The target was a DNA-binding protein of the MmcQ/YjbR family from Caulobacter, and the binder was a nanobody.

Target sequence: MTEAELRALALSLPETLEVPHFPTASFRVRGKIYLTIGEGRDDTPAVLRLPAHIQEAVLQSDADTAESVGGYWGRMGWTRFFIERMENEKLADLVRLAWRQVAPKKLISGGAG

Starting nanobody: QVQLVETGGGLVQAGGSLRLSCAASGRTSGINFMAWFRQAPGTEREFVALISRGGETKYADSVKGRFVISRDNDKNMAYLQMNSLKSEDTAIYYCGAVSYWASDDYGNLGQWDYWGQGTQVTVSS

The two are predicted to dock like this:
Amino acid sequence: MTEAELRALALSLPETLEVPHFPTASFRVRGKIYLTIGEGRDDTPAVLRLPAHIQEAVLQSDADTAESVGGYWGRMGWTRFFIERMENEKLADLVRLAWRQVAPKKLISGGAG
Amino acid sequence: QVQLVETGGGLVQAGGSLRLSCAASGRTSGINFMAWFRQAPGTEREFVALISRGGETKYADSVKGRFVISRDNDKNMAYLQMNSLKSEDTAIYYCGAVSYWASDDYGNLGQWDYWGQGTQVTVSS
């Protein structure tokens, strides 16, 4: 998935707004960040906030395409992705999971994915 | 895994200048932000300035126009040029570093991964 495709996917999710987040672009629902793009690295342009059990599974199964950001934020589930190395549908599912972490329950109550 | 060492502190007269240096060693390739904080006696450690790997900067309002942060990524160094120093700038200055940041509040000390030992700056009136 390209950076432009990732941005388009995020902006398609309910109530997602793109907000500058020095030095990155952030994608938020009601002020809560779930995705940042543009860390200044050529091969890891995106970071997602994941539930702890999902982060653990991804780091085990996709170690060549994903890594923890480390430190405090890494322990809180923030995970860096080499988005052009990962299969598009898998990354899209992870973006939706990150969005669900911050979305109001009314937006997710119908099993929307 | 990352060590930070500050140098350049000392005694200086009000209106004078001082340059602090922070040397990073160890696993430095993952460091995105380097920052300066300061702590005066009886106060909490407070944010002064930060700089990203790409050179983008932020400053506390109290130091804007007087202090300049810079870095040399090849040498793993950050610098704080302090001009027009005032007695209220007297503090221990700490270098901080972190690999990623997902908050609008850079002053949350527990979210910074690495700290130096600090260097004393004393501004005499």

Numbering is sequential along each chain, with no antibody scheme. No experiment stands behind these structures or outcomes; all are predictions.

The site included a target loop carrying F22 and P23, which met the nanobody's CDR1 and CDR2. CDR3 covered a largely nonpolar patch formed by the target's V47, V69, W73 and W78, with H21, R28 and Y72 nearby. Each variant was built on, and compared with, the best design so far, which we will call the template.

## Variant 1: N32E and S103D

Together, N32E and S103D seemed to help predicted binding. In CDR1, E32 brushed the target's P23, where asparagine had made no lasting contact. In CDR3, D103 lay against target W73 as serine had, and the binder's D113 gained contact with target G71. These small shifts did not reveal which substitution mattered, and both entered the template.

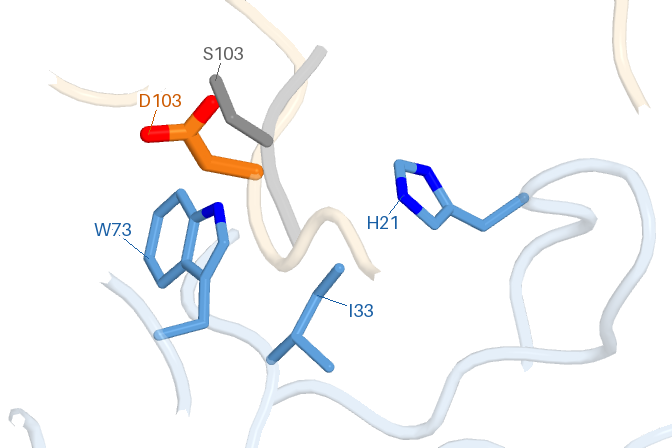
S103D near target H21, I33 and W73, with the old side chain gray, the new one orange and target residues blue. Only one of the repeated predictions is pictured each time, with dashes for its possible hydrogen bonds; only those that persist from model to model count as bonds in the text.

## Variant 2: K58R, Y100R and D113E

For K58R, Y100R and D113E, the predicted result was a large loss, with no reliable placement on the target. K58 in CDR2 had rested on target F22. In CDR3, D113 had hydrogen-bonded to the backbone of target Y72, while Y100 had covered the nonpolar patch and hydrogen-bonded to target T36. A charge would plausibly suit that patch poorly, but any of the three could have contributed.

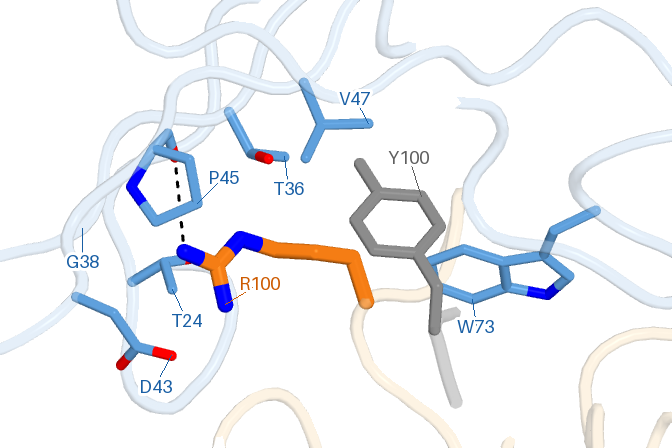
Y100R with target T36, V47 and W73.

## Variant 3: R53Y

Adding R53Y left expected binding about the same. Neither side chain at this CDR2 position kept in contact with the target, so there was apparently little to gain or lose. The template kept R53.

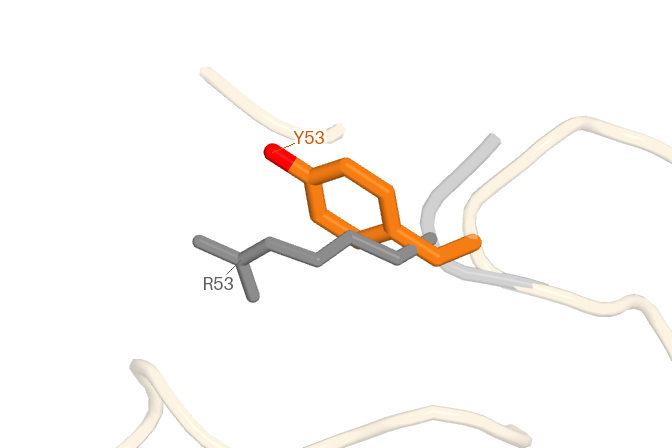
R53Y, with no target residue close enough to draw.

## Variant 4: T57E and Y106L

The binder bearing T57E and Y106L was predicted to hold the target less well than the template. Position 57 in CDR2 only grazed target F22 either way. In CDR3, leucine lost the tyrosine's light contacts with target H21 and F22, and elsewhere the binder's R53 approached the similarly charged target R41. Either could have cost something, and both substitutions were dropped.

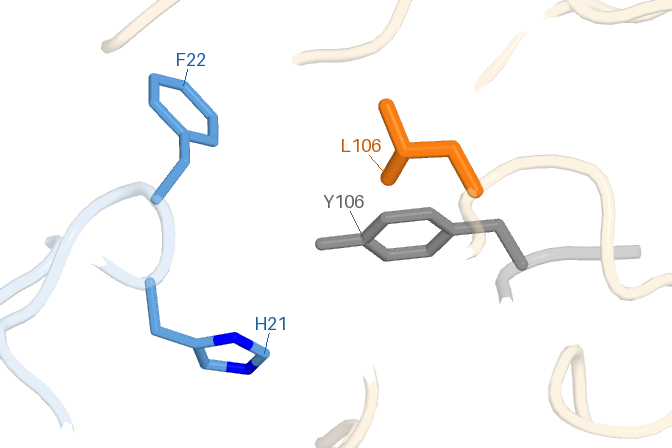
Y106L beside target H21 and F22.

## Variant 5: S99W and D113L

After S99W and D113L, predicted binding fell sharply, and no convincing complex formed. Both original CDR3 residues had hydrogen-bonded to the target backbone, S99 at V69 and D113 at Y72. Leucine's side chain cannot make such a bond, and tryptophan may have been too bulky.

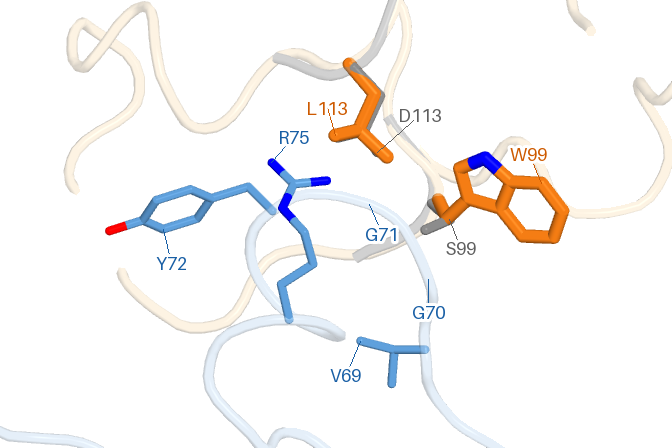
S99W and D113L laid onto the earlier design's pose, near target V69, G70, G71 and Y72.

## Variant 6: Y100I and D113F

The Y100I and D113F pair seemed to hurt badly, leaving the modelled position uncertain. Isoleucine kept position 100 nonpolar but lacked the broad ring and the hydroxyl suited to target T36. Phenylalanine removed the carboxylate at 113. We cannot divide the loss between them.

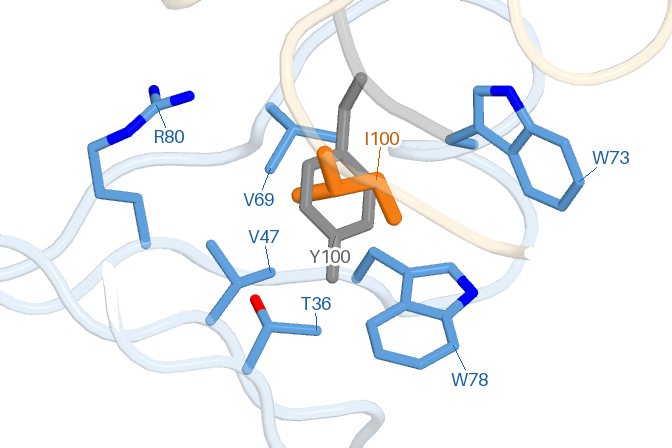
Y100I with target T36, V47, V69, W73 and W78.

## Variant 7: Q111R

For Q111R alone, the computed result was a gain over the template. Like glutamine, this CDR3 arginine lay against target Y72 and W73. Its flat, charged tip can stack on aromatic rings, which may explain the gain. The binder's Y106 also acquired a hydrogen bond to target H21. R111 was carried forward.

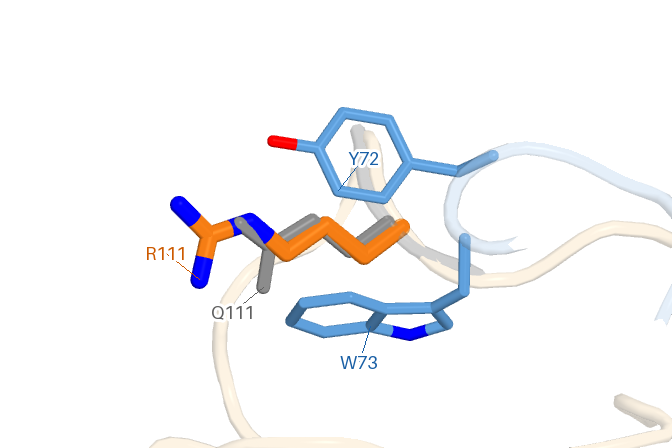
Q111R against target Y72 and W73.

## Variant 8: S99K and D113P

Adding S99K and D113P was expected to make binding much weaker. K99 traded serine's bond with target V69 for a backbone hydrogen bond to target R80, and P113 lost contact with target G71 and Y72. The binder's W101, D104 and Y106 also lost interactions, suggesting a disturbance across CDR3.

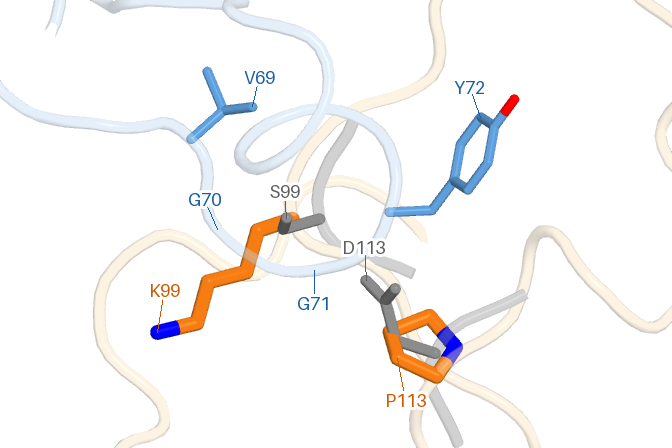
S99K and D113P near target V69, G70, G71 and Y72.

## Variant 9: E56D and D104L

With E56D and D104L, the binder was predicted to stick far less well. In CDR2, D56 still met target F22 and added P23. In CDR3, leucine gave up the salt bridge from D104 to target R28 and merely skimmed target H21, which also lost its bonds to binder D103 and Y106. The missing charge pair was the likelier cause, though it was not isolated.

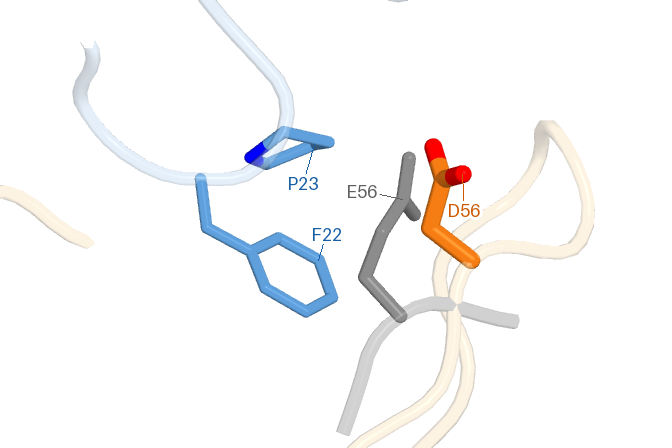
E56D beside target F22 and P23.

## Variant 10: W101E and Y106K

Following W101E and Y106K, computed binding was greatly reduced, and the binder found no dependable position. W101 had packed against target W73, and Y106 had bonded to target H21. Replacing both CDR3 rings with flexible, charged side chains probably removed useful packing.

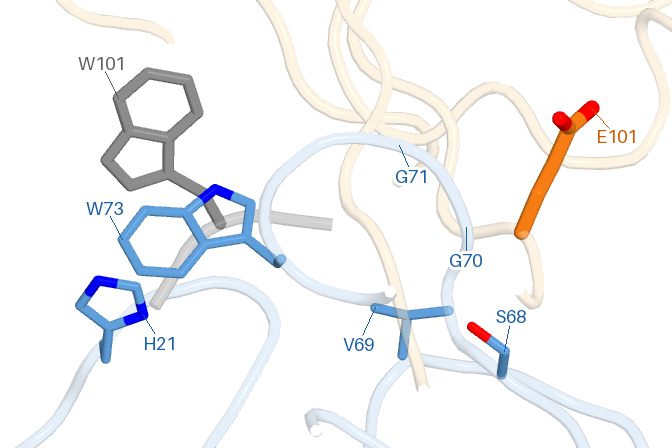
W101E laid onto the earlier design's pose, near target H21, V69 and W73.

## Variant 11: R53Y

R53Y, now on the template containing R111, seemed to do nothing to predicted binding. The tyrosine reached target R41, whereas arginine had no lasting partner. That contact brought no evident benefit, so R53 stayed.

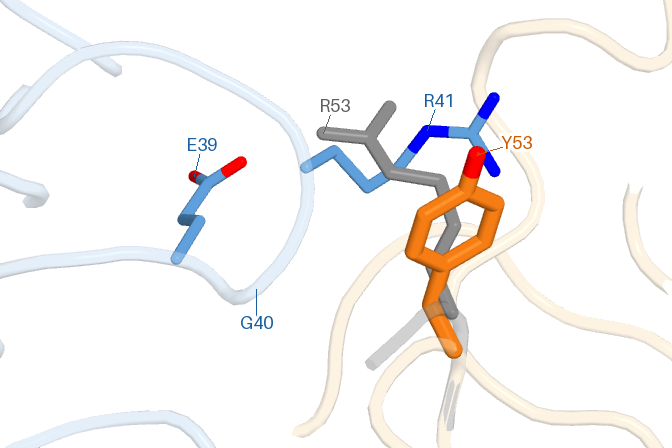
R53Y near target E39, G40 and R41.

## Variant 12: D103S

When D103S restored the starting serine, the predicted result was a loss. Packing on target W73 survived, but the backbone hydrogen bond from position 103 to target H21 disappeared, as did the bond from binder Y106. The backbone of binder W101 bonded to H21 instead. This single substitution supported keeping aspartate, which perhaps helped shape the loop.

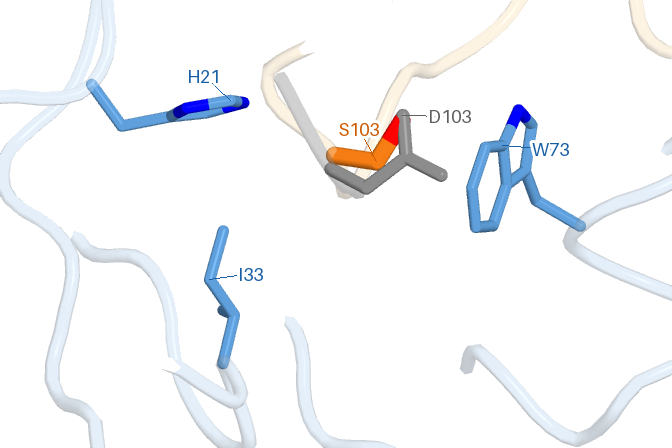
D103S near target H21, I33 and W73.

## Variant 13: R53A and Y100D

Introducing R53A and Y100D was expected to weaken binding greatly, and no credible complex emerged. R53 had lacked a steady partner, so suspicion fell on Y100D, which replaced the ring covering the nonpolar patch with a short, charged side chain.

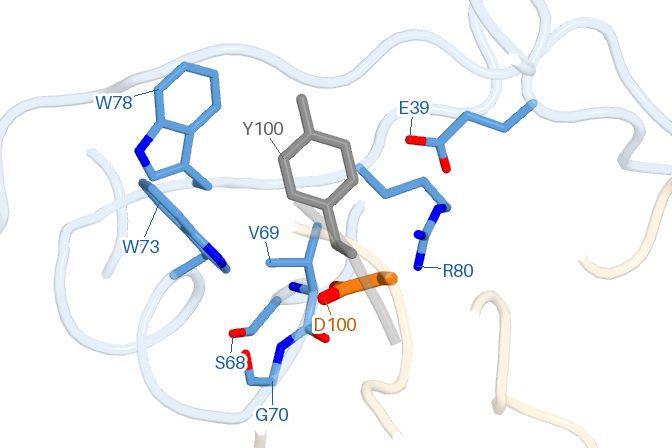
Y100D laid onto the earlier design's pose, near target V69, W73, W78 and R80.

## Variant 14: E32D

The binder carrying E32D was modelled as binding less well than the template. The shorter acid left target P23 and formed a salt bridge with target R80. Meanwhile, target H21 switched partners from binder D103 and Y106 to W101 and D104. The new charge pair apparently did not repay these changes, and E32 stayed.

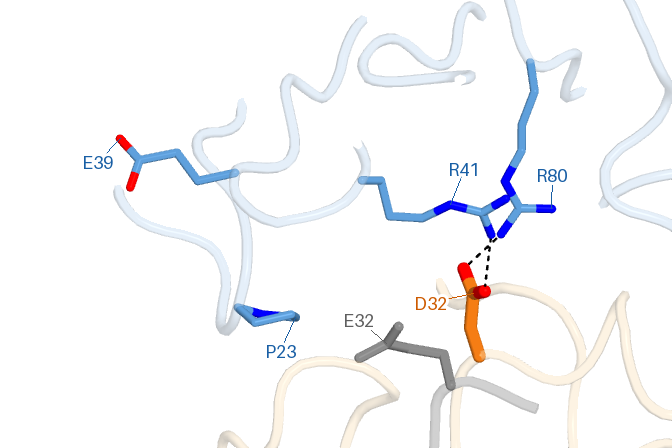
E32D with target P23, E39, R41 and R80.

## Variant 15: G30K, S52N and V98N

After G30K, S52N and V98N, predicted binding improved. In CDR1, where glycine had made no stable contact, K30 formed a salt bridge with target E67, although it also neared the positive target R80. N52 in CDR2 kept serine's packing on target F22, and N98 in CDR3 newly grazed target W73. The salt bridge was a plausible contributor, but no substitution was tested alone. All three joined the template.

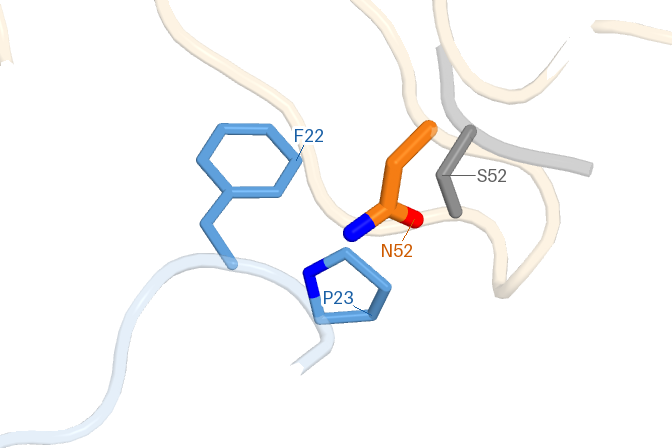
S52N beside target F22 and P23.

## Variant 16: R53W, E56F and W101V

The combination of R53W, E56F and W101V seemed to hurt predicted binding considerably. W53 removed a positive charge near target R41 but made only glancing contacts, while F56 added target P23 to the existing F22 contact. V101 abandoned target W73 for F22 and a backbone bond to H21. Losing the packing between two tryptophans may have outweighed these additions, though the cause was not isolated.

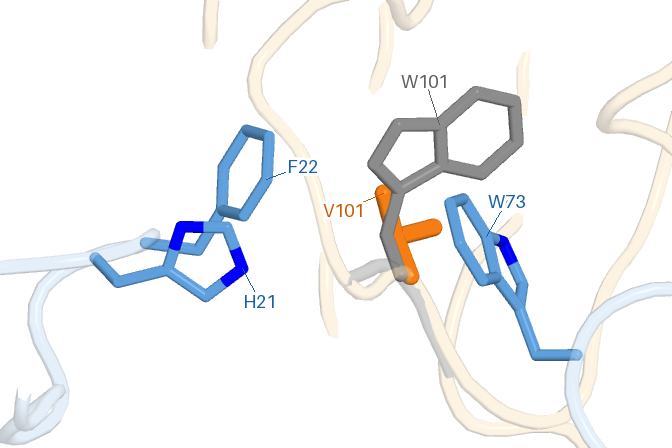
W101V with target H21, F22 and W73.

## The resulting design

The best design was variant 15, carrying G30K, N32E, S52N, V98N, S103D and Q111R. It was predicted to bind far better than the starting nanobody, with a confidently modelled interface.

Final sequence: QVQLVETGGGLVQAGGSLRLSCAASGRTSKIEFMAWFRQAPGTEREFVALINRGGETKYADSVKGRFVISRDNDKNMAYLQMNSLKSEDTAIYYCGANSYWADDDYGNLGRWDYWGQGTQVTVSS

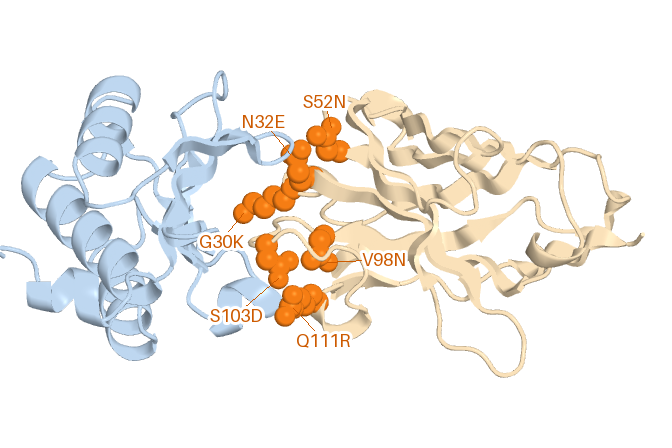
The whole final complex, with the target pale blue, the binder pale orange and side chains that differ from the start as orange spheres.

So what did this target want? The predictions favored a CDR3 wrapped around target W73, with tyrosine at 100 covering the nonpolar patch and bonding to target T36, tryptophan at 101, and A102 alongside. Around that core they favored short polar side chains, S99 and D113, for the target backbone, and an acid at 104 for target R28. Evidence for positions 99, 100, 101, 104 and 113 came only from combined substitutions.

Single substitutions gave firmer support to arginine over glutamine at 111, aspartate over serine at 103, and glutamate over aspartate at 32. In the final model, binder E32 paired with target R41 and binder K30 with target E67, while the binder's F33, L50, N52, E56 and K58 surrounded target F22. Position 53 accepted arginine or tyrosine.

The predictions argued against trading the CDR3 aromatics for charged or smaller side chains, and against stripping out its polar anchors. They also cautioned that a new contact at the rim did not necessarily make a better design, particularly when CDR3 contacts shifted with it.